Changing a nanobody against an Actinomycetota deaminase

The target is a deaminase from Actinomycetota, possibly one domain of the protein: MPFIRAWRYDVSQPVAHYSASYRAGDLLFVSGQLGLADGSLVEGVELQTAQALTNAQGVLMDHGLTLADVVKCTVFMTDIENFSTINSVYADAFGEHRPSRSAIAVKALPLGGLVEIEAIAHISSP

The starting nanobody, numbered sequentially rather than by an antibody scheme: QVQLQESGGGLVQAGGSLRLSCAASGSISNILYTGWYRQAPGKEREFVAAIFRSGRTKYADSVKGRFTISRDNAKNTVYLQMNSLKPEDTAVYYCAVLKLTRDLDPYWGQGTQVTVSS

Predicted starting complex, target first:
């Protein structure tokens, strides 16, 4: 039985370039993550939220950080009626940690995503 | 890592019921959700149901009202109660966990065969 692997969104575009993360002083900026696993969006907003947060965690861990180090999240969604559902999964992933947050409905997200999450984390050691 | 042991599959007549179990052991901290997926011969693996750490559940449209996912925290076991089974439910059913860890690949069980005869 082959494994189905989760992928982090870290693609460079042909006409635009960006990094999965970028360090500026004591802050790490994490690019917005979609609910991608194995190159495809997982089904539905609940699983996409879980997967986006897992993908963000992976980027953070490349820098020795976790979601516990996040100080700001921005949550993009394509339908504001999904807010309570997204919030439930988000709260489950962060547990007792409560970073500052913006949540906003947008017209569309890349690849037809239902949710996208970007983060800023604090680097507590050099 | 996480070890997943599925059980409860078998042969059942249409309209019948089965309960699948997925027992988790080993490194079971930081599990965000546990899910059931299934794969019929010649088809891609598809989502069936998931239960999140909070206890919230999610179902594929094709199984809503017939299948119920639940969790026994004392046994670290997730169950899939499958009622009103149809021949199109025939598949290998896989348990999977997604963890908030450095290793982003889902951890999969070996699968258990469910065969629903008409």
């Amino acid at each position: 039985m082959p494994f189905i692997r989760a992928w982090r969104y870290d693609v460079s575009q042909p006409v635009a370039h960006y990094s999965a993360s970028y360090r500026a002083g004591d802050l790490l900026f994490v690019s917005g993550q979609l609910g991608l696993a194995d190159g495809s969006l997982v089904e539905g907003v609940e699983l996409q939220t879980a997967q986006a947060l897992t993908n963000a965690q992976g980027v953070l861990m490349d820098h020795g950080l976790t979601l516990a180090d996040v100080v700001k999240c921005t949550v993009f969604m394509t339908d504001i009626e999904n807010f309570s559902t997204i919030n439930s999964v988000y709260a489950d992933a962060f547990g007792e940690h409560r970073p500052s947050r913006s949540a906003i409905a947008v017209k569309a997200l890349p690849l037809g995503g239902l949710v996208e999450i970007e983060a800023i984390a604090h680097i507590s050691s050099p | 890592q996480v070890q997943l042991q599925e059980s409860g599959g078998g042969l059942v007549q249409a309209g019948g019921s089965l309960r699948l179990s997925c027992a988790a052991s080993g490194s079971i901290s930081n599990i965000l959700y546990t899910g059931w997926y299934r794969q019929a011969p010649g088809k891609e693996r598809e989502f069936v149901a998931a239960i999140f750490r909070s206890g919230r559940t999610k179902y594929a449209d094709s199984v809503k009202g017939r299948f119920t996912i639940s969790r026994d925290n004392a046994k670290n076991t997730v169950y899939l109660q499958m009622n009103s089974l149809k021949p199109e439910d025939t598949a290998v059913y896989y348990c999977a966990v997604l963890k908030l860890t450095r290793d982003l690949d889902p951890y999969w069980g070996q699968g258990t065969q469910v065969t629903v005869s008409s």

All structures and binding effects here are computed predictions, not experimental measurements.

The first step changes two residues in the nanobody's CDR2 loop, Arg56 to Ser and Lys58 to Tyr. Arg56 rests against the target's Ser88, while Lys58 lies along the target's Glu46 and forms a salt bridge with it. The variant is predicted to bind worse, and the model cannot place it reliably. Tyrosine has no positive charge to offer Glu46, a plausible cost, though the serine may share the blame.

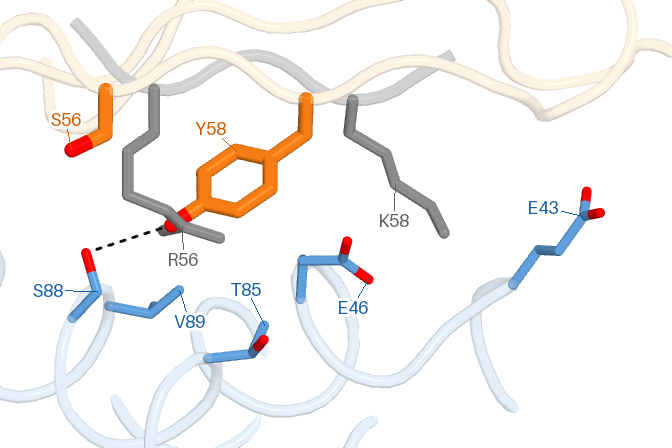
Lys58 to Tyr and Arg56 to Ser near the target's Glu46, Ser88 and Val89, with old side chains gray, new ones orange and target residues blue. Only one of the repeated predictions is pictured each time, with dashes for its possible hydrogen bonds; the text counts only contacts that most of the models share.

Next, Leu32 goes to Arg in CDR1 and Asp105 to Phe in CDR3. Leu32 sits against Ala50, Asp92 and Ala93 of the target, and Asp105 has no consistent partner. The pair is computed to be unfavorable, with no dependable binding pose. A long, charged arginine may fit poorly against two alanines, but its effect cannot be separated from the phenylalanine's.

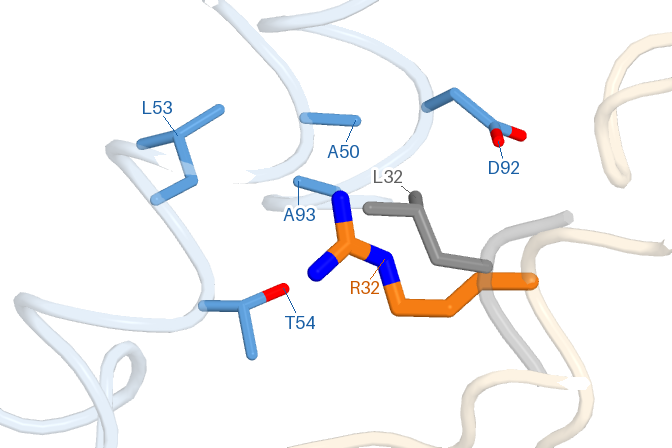
Leu32 to Arg, overlaid on the parent's pose, beside the target's Ala50, Asp92 and Ala93.

The following step combines Leu32 to Gln with Arg56 to Asp, replacing the side chains that meet the target's alanines and its Ser88. The result is a predicted loss, again with an uncertain pose. Glutamine brings a polar group to a largely nonpolar spot, and aspartate brings negative charge toward an already acidic surface. Either could be responsible.

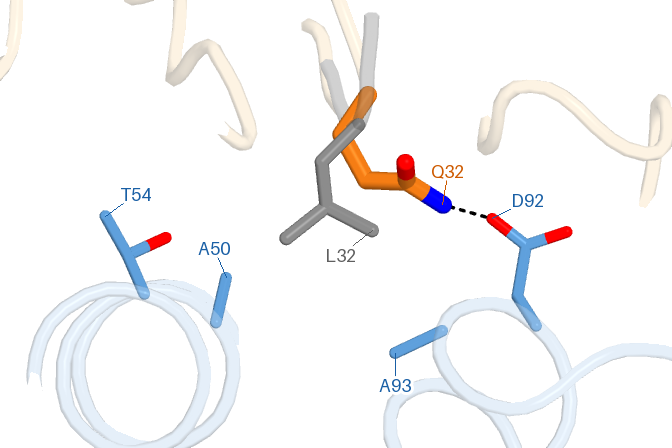
Leu32 to Gln with the target's Ala50, Thr54, Asp92 and Ala93.

Asp103 to Asn neutralizes a CDR3 residue that makes no regular contact with the target. This is predicted to weaken binding, and no reliable pose emerges. The contacts offer no explanation. The starting design remains the parent sequence, the one on which changes are made and against which they are judged.

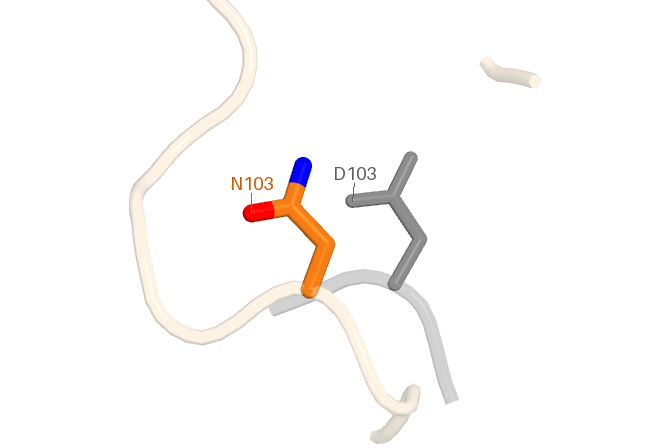
Asp103 to Asn, with no target residue close enough to draw.

Now Arg56, the nanobody's contact with the target's Ser88, changes on its own to Leu. The modelled interface improves, and the variant becomes the parent sequence. Leu56 only grazes the target's Glu46, Thr85, Ser88 and Val89. A compact nonpolar side chain may sit more comfortably near Val89 than a flexible charged one, although such light contacts make this tentative.

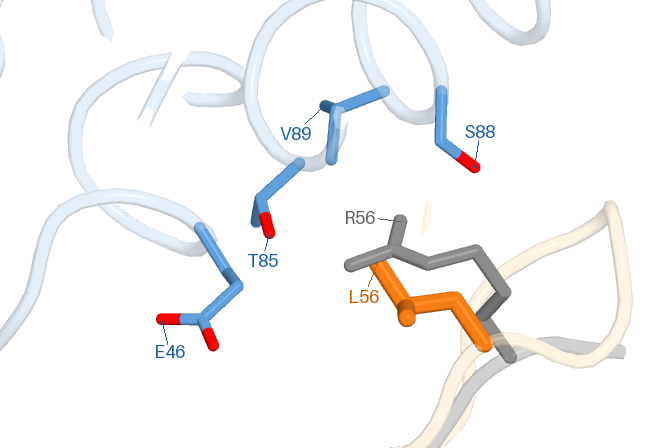
Arg56 to Leu among the target's Glu46, Thr85, Ser88 and Val89.

Back in CDR3, Leu104 goes to Gly and Asp105 to Leu. In the current parent, the backbone of Leu104 hydrogen-bonds to the target's Gln51. Asp105 hydrogen-bonds to the backbone of the target's Asp38, which puts two negative charges close together. The variant is predicted to bind far better, and both changes are kept. Gly104 preserves the Gln51 bond, Leu105 brushes the target's Phe3 and Arg5, and the nanobody's Arg102 gains a backbone hydrogen bond to the target's Arg8. Relief of charge repulsion is a likely contributor, and glycine may let the loop settle differently, but neither change is tested alone.

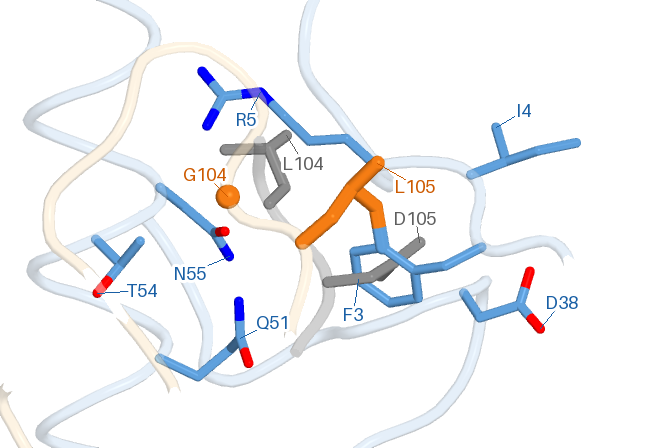
Leu104 to Gly and Asp105 to Leu, with the target's Phe3, Arg5, Asp38 and Gln51.

Thr101 to Asp adds a charge to CDR3, at a residue that skims the target's Thr54, Gln57, Gly58 and Met61. Predicted binding is about the same, so the parent sequence stays. The aspartate skims the same residues, suggesting that little is asked of this side chain. Arg102 loses its bond to the target's Arg8 at no evident cost.

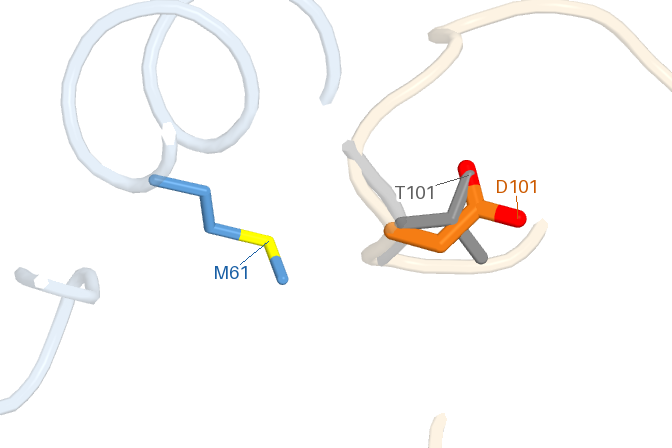
Thr101 to Asp next to the target's Met61.

Another CDR3 step pairs Lys99 to Thr with Gly104 to Ser. Lys99 only just reaches the target's Thr54, and Gly104 holds the backbone bond to Gln51. The computed effect is roughly neutral, and neither change is kept. Thr99 is as peripheral as the lysine. Ser104 retains the Gln51 bond and nestles against the target's Thr54 and Asn55, hydrogen-bonding to the backbone of the former and to the latter, while the Arg8 bond disappears. New hydrogen bonds need not pay, perhaps because they replace bonds to water.

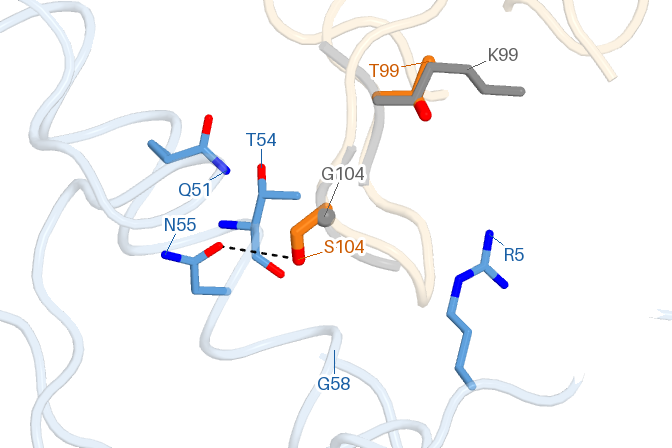
Gly104 to Ser and Lys99 to Thr, with the target's Gln51, Thr54 and Asn55.

In CDR2, Phe52 changes to Asn. Its ring lies across the target's Glu46, Leu47 and Val89. The predicted loss is large, and the nanobody no longer has a well-defined pose. A small polar amide probably cannot replace the broad nonpolar surface that covers the leucine and valine.

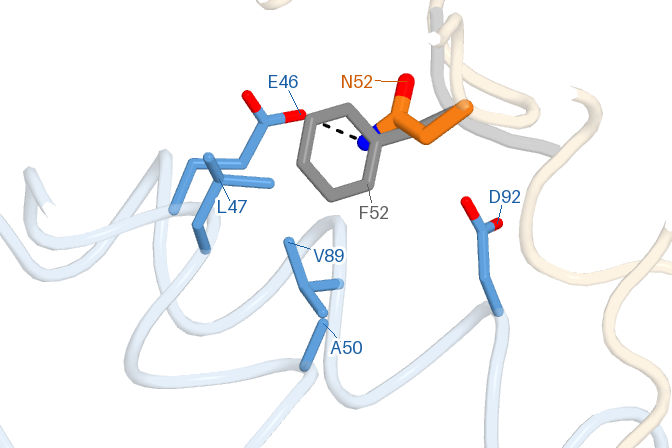
Phe52 to Asn facing the target's Glu46, Leu47 and Val89.

Leu105 to Trp enlarges a CDR3 side chain that lightly touches the target's Phe3 and Arg5. The change is computed to be unfavorable and is dropped. Trp105 brushes only Phe3, and Arg102 loses its Arg8 bond. Since that bond also vanishes in neutral variants, the likelier problem is a bulky ring that finds no extra surface to cover.

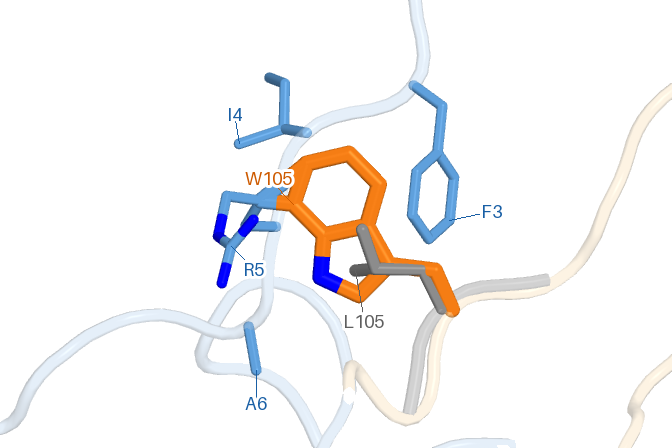
Leu105 to Trp near the target's Phe3 and Arg5.

Leu100 to Gln comes together with Gly104 to His. Leu100 is tucked against the target's Thr54, Gln57, Leu67 and Ala93, with a backbone hydrogen bond to Gln57, and Gly104 bonds to Gln51. The modelled interface deteriorates, so the parent sequence stands. Both backbone bonds survive, but Gln100 now leans only on Ala93, hydrogen-bonding to its backbone. His104 meets the target's Thr54 and Asn55, Leu105 reaches its Ala37, and the Arg8 bond is lost. Giving up the leucine's nonpolar fit may outweigh these additions, though the histidine could also cost something.

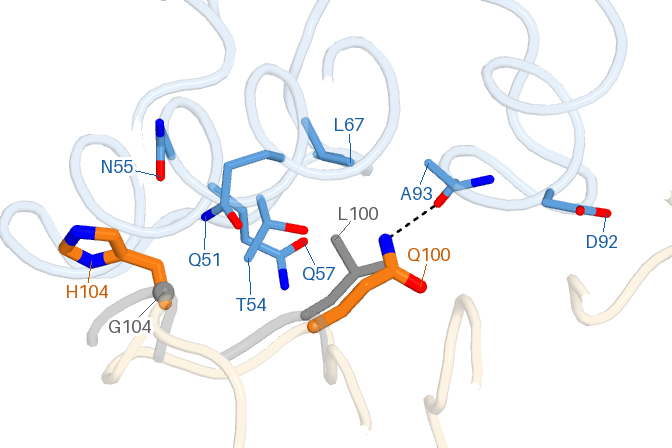
Leu100 to Gln and Gly104 to His, with the target's Gln51, Thr54, Gln57, Leu67 and Ala93.

The next step changes Phe52 to Leu and Arg53 to Gly. Phe52 covers the target's Glu46, Leu47 and Val89, and Arg53 lies against its Asp92. This variant is predicted to bind much worse and cannot be placed with confidence. Leucine is nonpolar but may be too small to stand in for the ring, while glycine removes a positive side chain from beside an acidic one. Both are set aside.

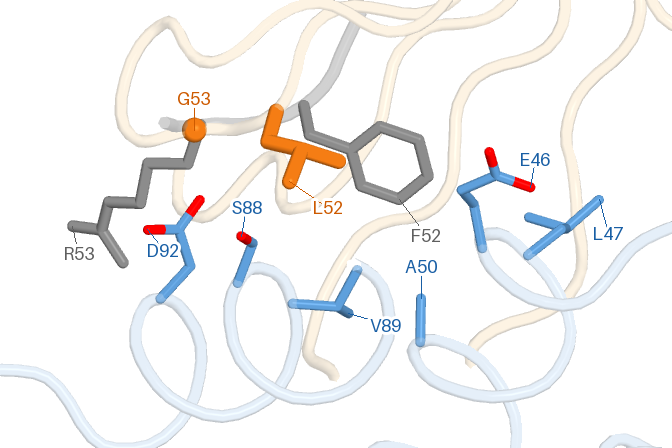
Phe52 to Leu and Arg53 to Gly, with the target's Glu46, Leu47, Val89 and Asp92.

Tyr33 to Ile in CDR1 is paired with Leu56 to Thr in CDR2. Tyr33 contacts the target's Leu47 and Ala50, and Leu56 in this parent rests on Glu46. Together they are computed to be strongly unfavorable. Ile33 keeps the tyrosine's partners, but Thr56 leaves Glu46 and only grazes Ser88. The nanobody's Ser54 loses its hydrogen bond to Ser88, and the Arg8 bond goes too. The smaller side chains may support CDR2 less well, though their separate effects are unknown.

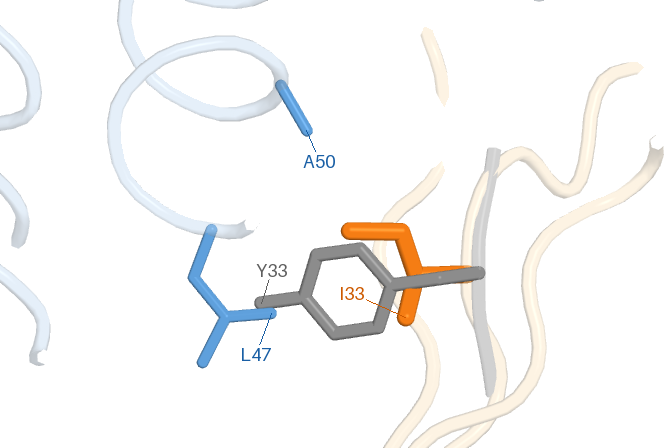
Tyr33 to Ile against the target's Leu47 and Ala50.

Also in CDR2, Arg53 goes to Asp and Ser54 to Met. Arg53 sits against the target's Asp92, while Ser54 hydrogen-bonds to Ser88 and, through both side chain and backbone, to Asp92. A large predicted loss follows, with no trustworthy pose, and the parent sequence is retained. Aspartate would bring like charge next to Asp92, and methionine lacks serine's hydroxyl, so either could disrupt this polar patch.

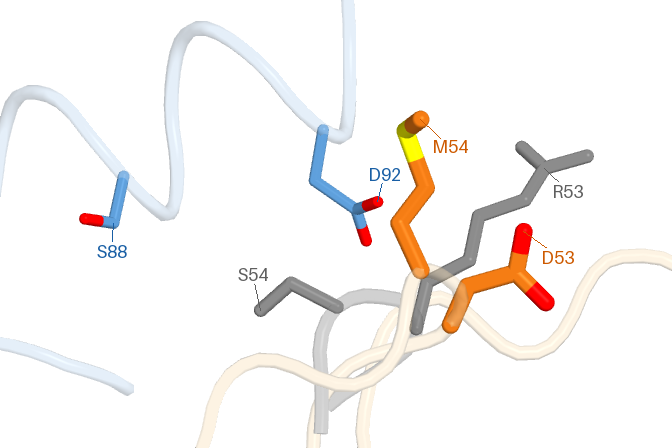
Ser54 to Met and Arg53 to Asp beside the target's Ser88 and Asp92.

Asp103 to Ser alters a CDR3 residue that now lies at the edge of the target's Arg5 and Arg8. Predicted binding is essentially unchanged, and the serine is not adopted. It has no consistent contact, and Arg102 loses the Arg8 bond. The aspartate's charge appears to matter little in this parent.

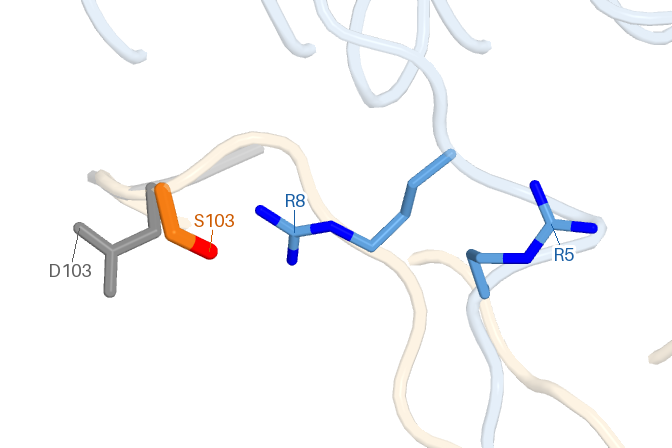
Asp103 to Ser near the target's Arg5 and Arg8.

Thr101 to Asp and Asp103 to Asn are then made together. Thr101 skims the target's helix from Thr54 to Met61, and Asp103 is marginally in touch with Arg5 and Arg8. The pair is predicted to strengthen binding and is kept. Asp101 still makes only light contact and Asn103 has no steady partner, but Leu105 now presses against the target's Ala37 and Asp38. Moving the negative charge along the loop may reposition it. Asp101 alone was neutral and Asn103 alone was unfavorable in the starting design, so the predicted effect of a change seems to depend on its neighbors.

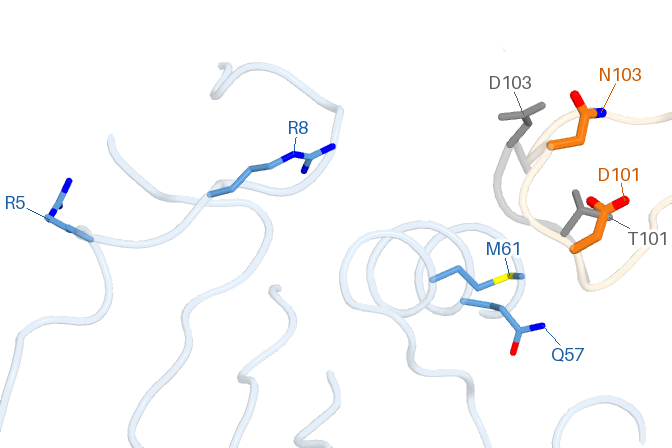
Thr101 to Asp and Asp103 to Asn, with the target's Arg5, Arg8, Gln57 and Met61.

This variant is the best overall, with a confidently modelled interface and far better predicted binding than the start. It carries Arg56 to Leu, Thr101 to Asp, Asp103 to Asn, Leu104 to Gly and Asp105 to Leu.

Its sequence is: QVQLQESGGGLVQAGGSLRLSCAASGSISNILYTGWYRQAPGKEREFVAAIFRSGLTKYADSVKGRFTISRDNAKNTVYLQMNSLKPEDTAVYYCAVLKLDRNGLPYWGQGTQVTVSS

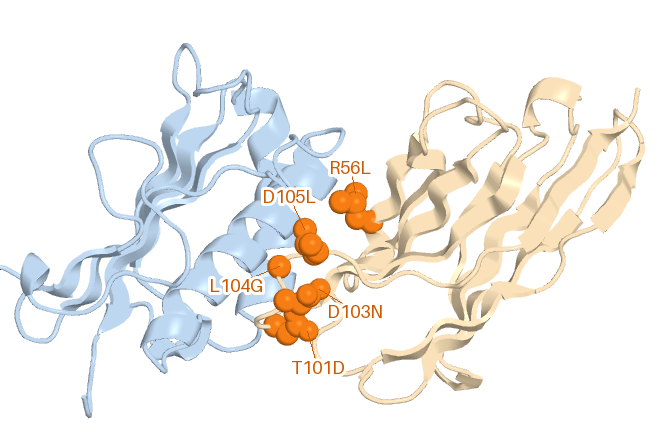
The whole final complex, with the target pale blue, the nanobody pale orange and the side chains that differ from the start as orange spheres.

The predictions favor a binder that covers the target's nonpolar helical surface with aromatic and leucine side chains. The nanobody's Tyr33, Phe47 and Phe52 gather around the target's Leu47, with Phe52 extending to Val89. Leu32, Leu98 and Leu100 cover the area around the target's Ala50, Thr54, Leu67 and Ala93. Phe52 has the clearest evidence, since the others were either changed in pairs or left untested.

Around that core, the models favor positive or hydrogen-bonding partners for the target's acidic residues: Lys58 for Glu46, Arg53 and Ser54 for Asp92, and Arg102 for Asp62. In CDR3 they favor a small residue at 104 with its backbone bonded to the target's Gln51, leucine at 105 beside Ala37 and Asp38, and Asp101 paired with Asn103. Leucine is preferred to arginine at 56, although it makes no firm contact in the final model. The things to avoid, by these predictions, are smaller or more polar side chains in the core, negative charge next to the target's Asp38 or Asp92, and a ring as bulky as tryptophan at 105.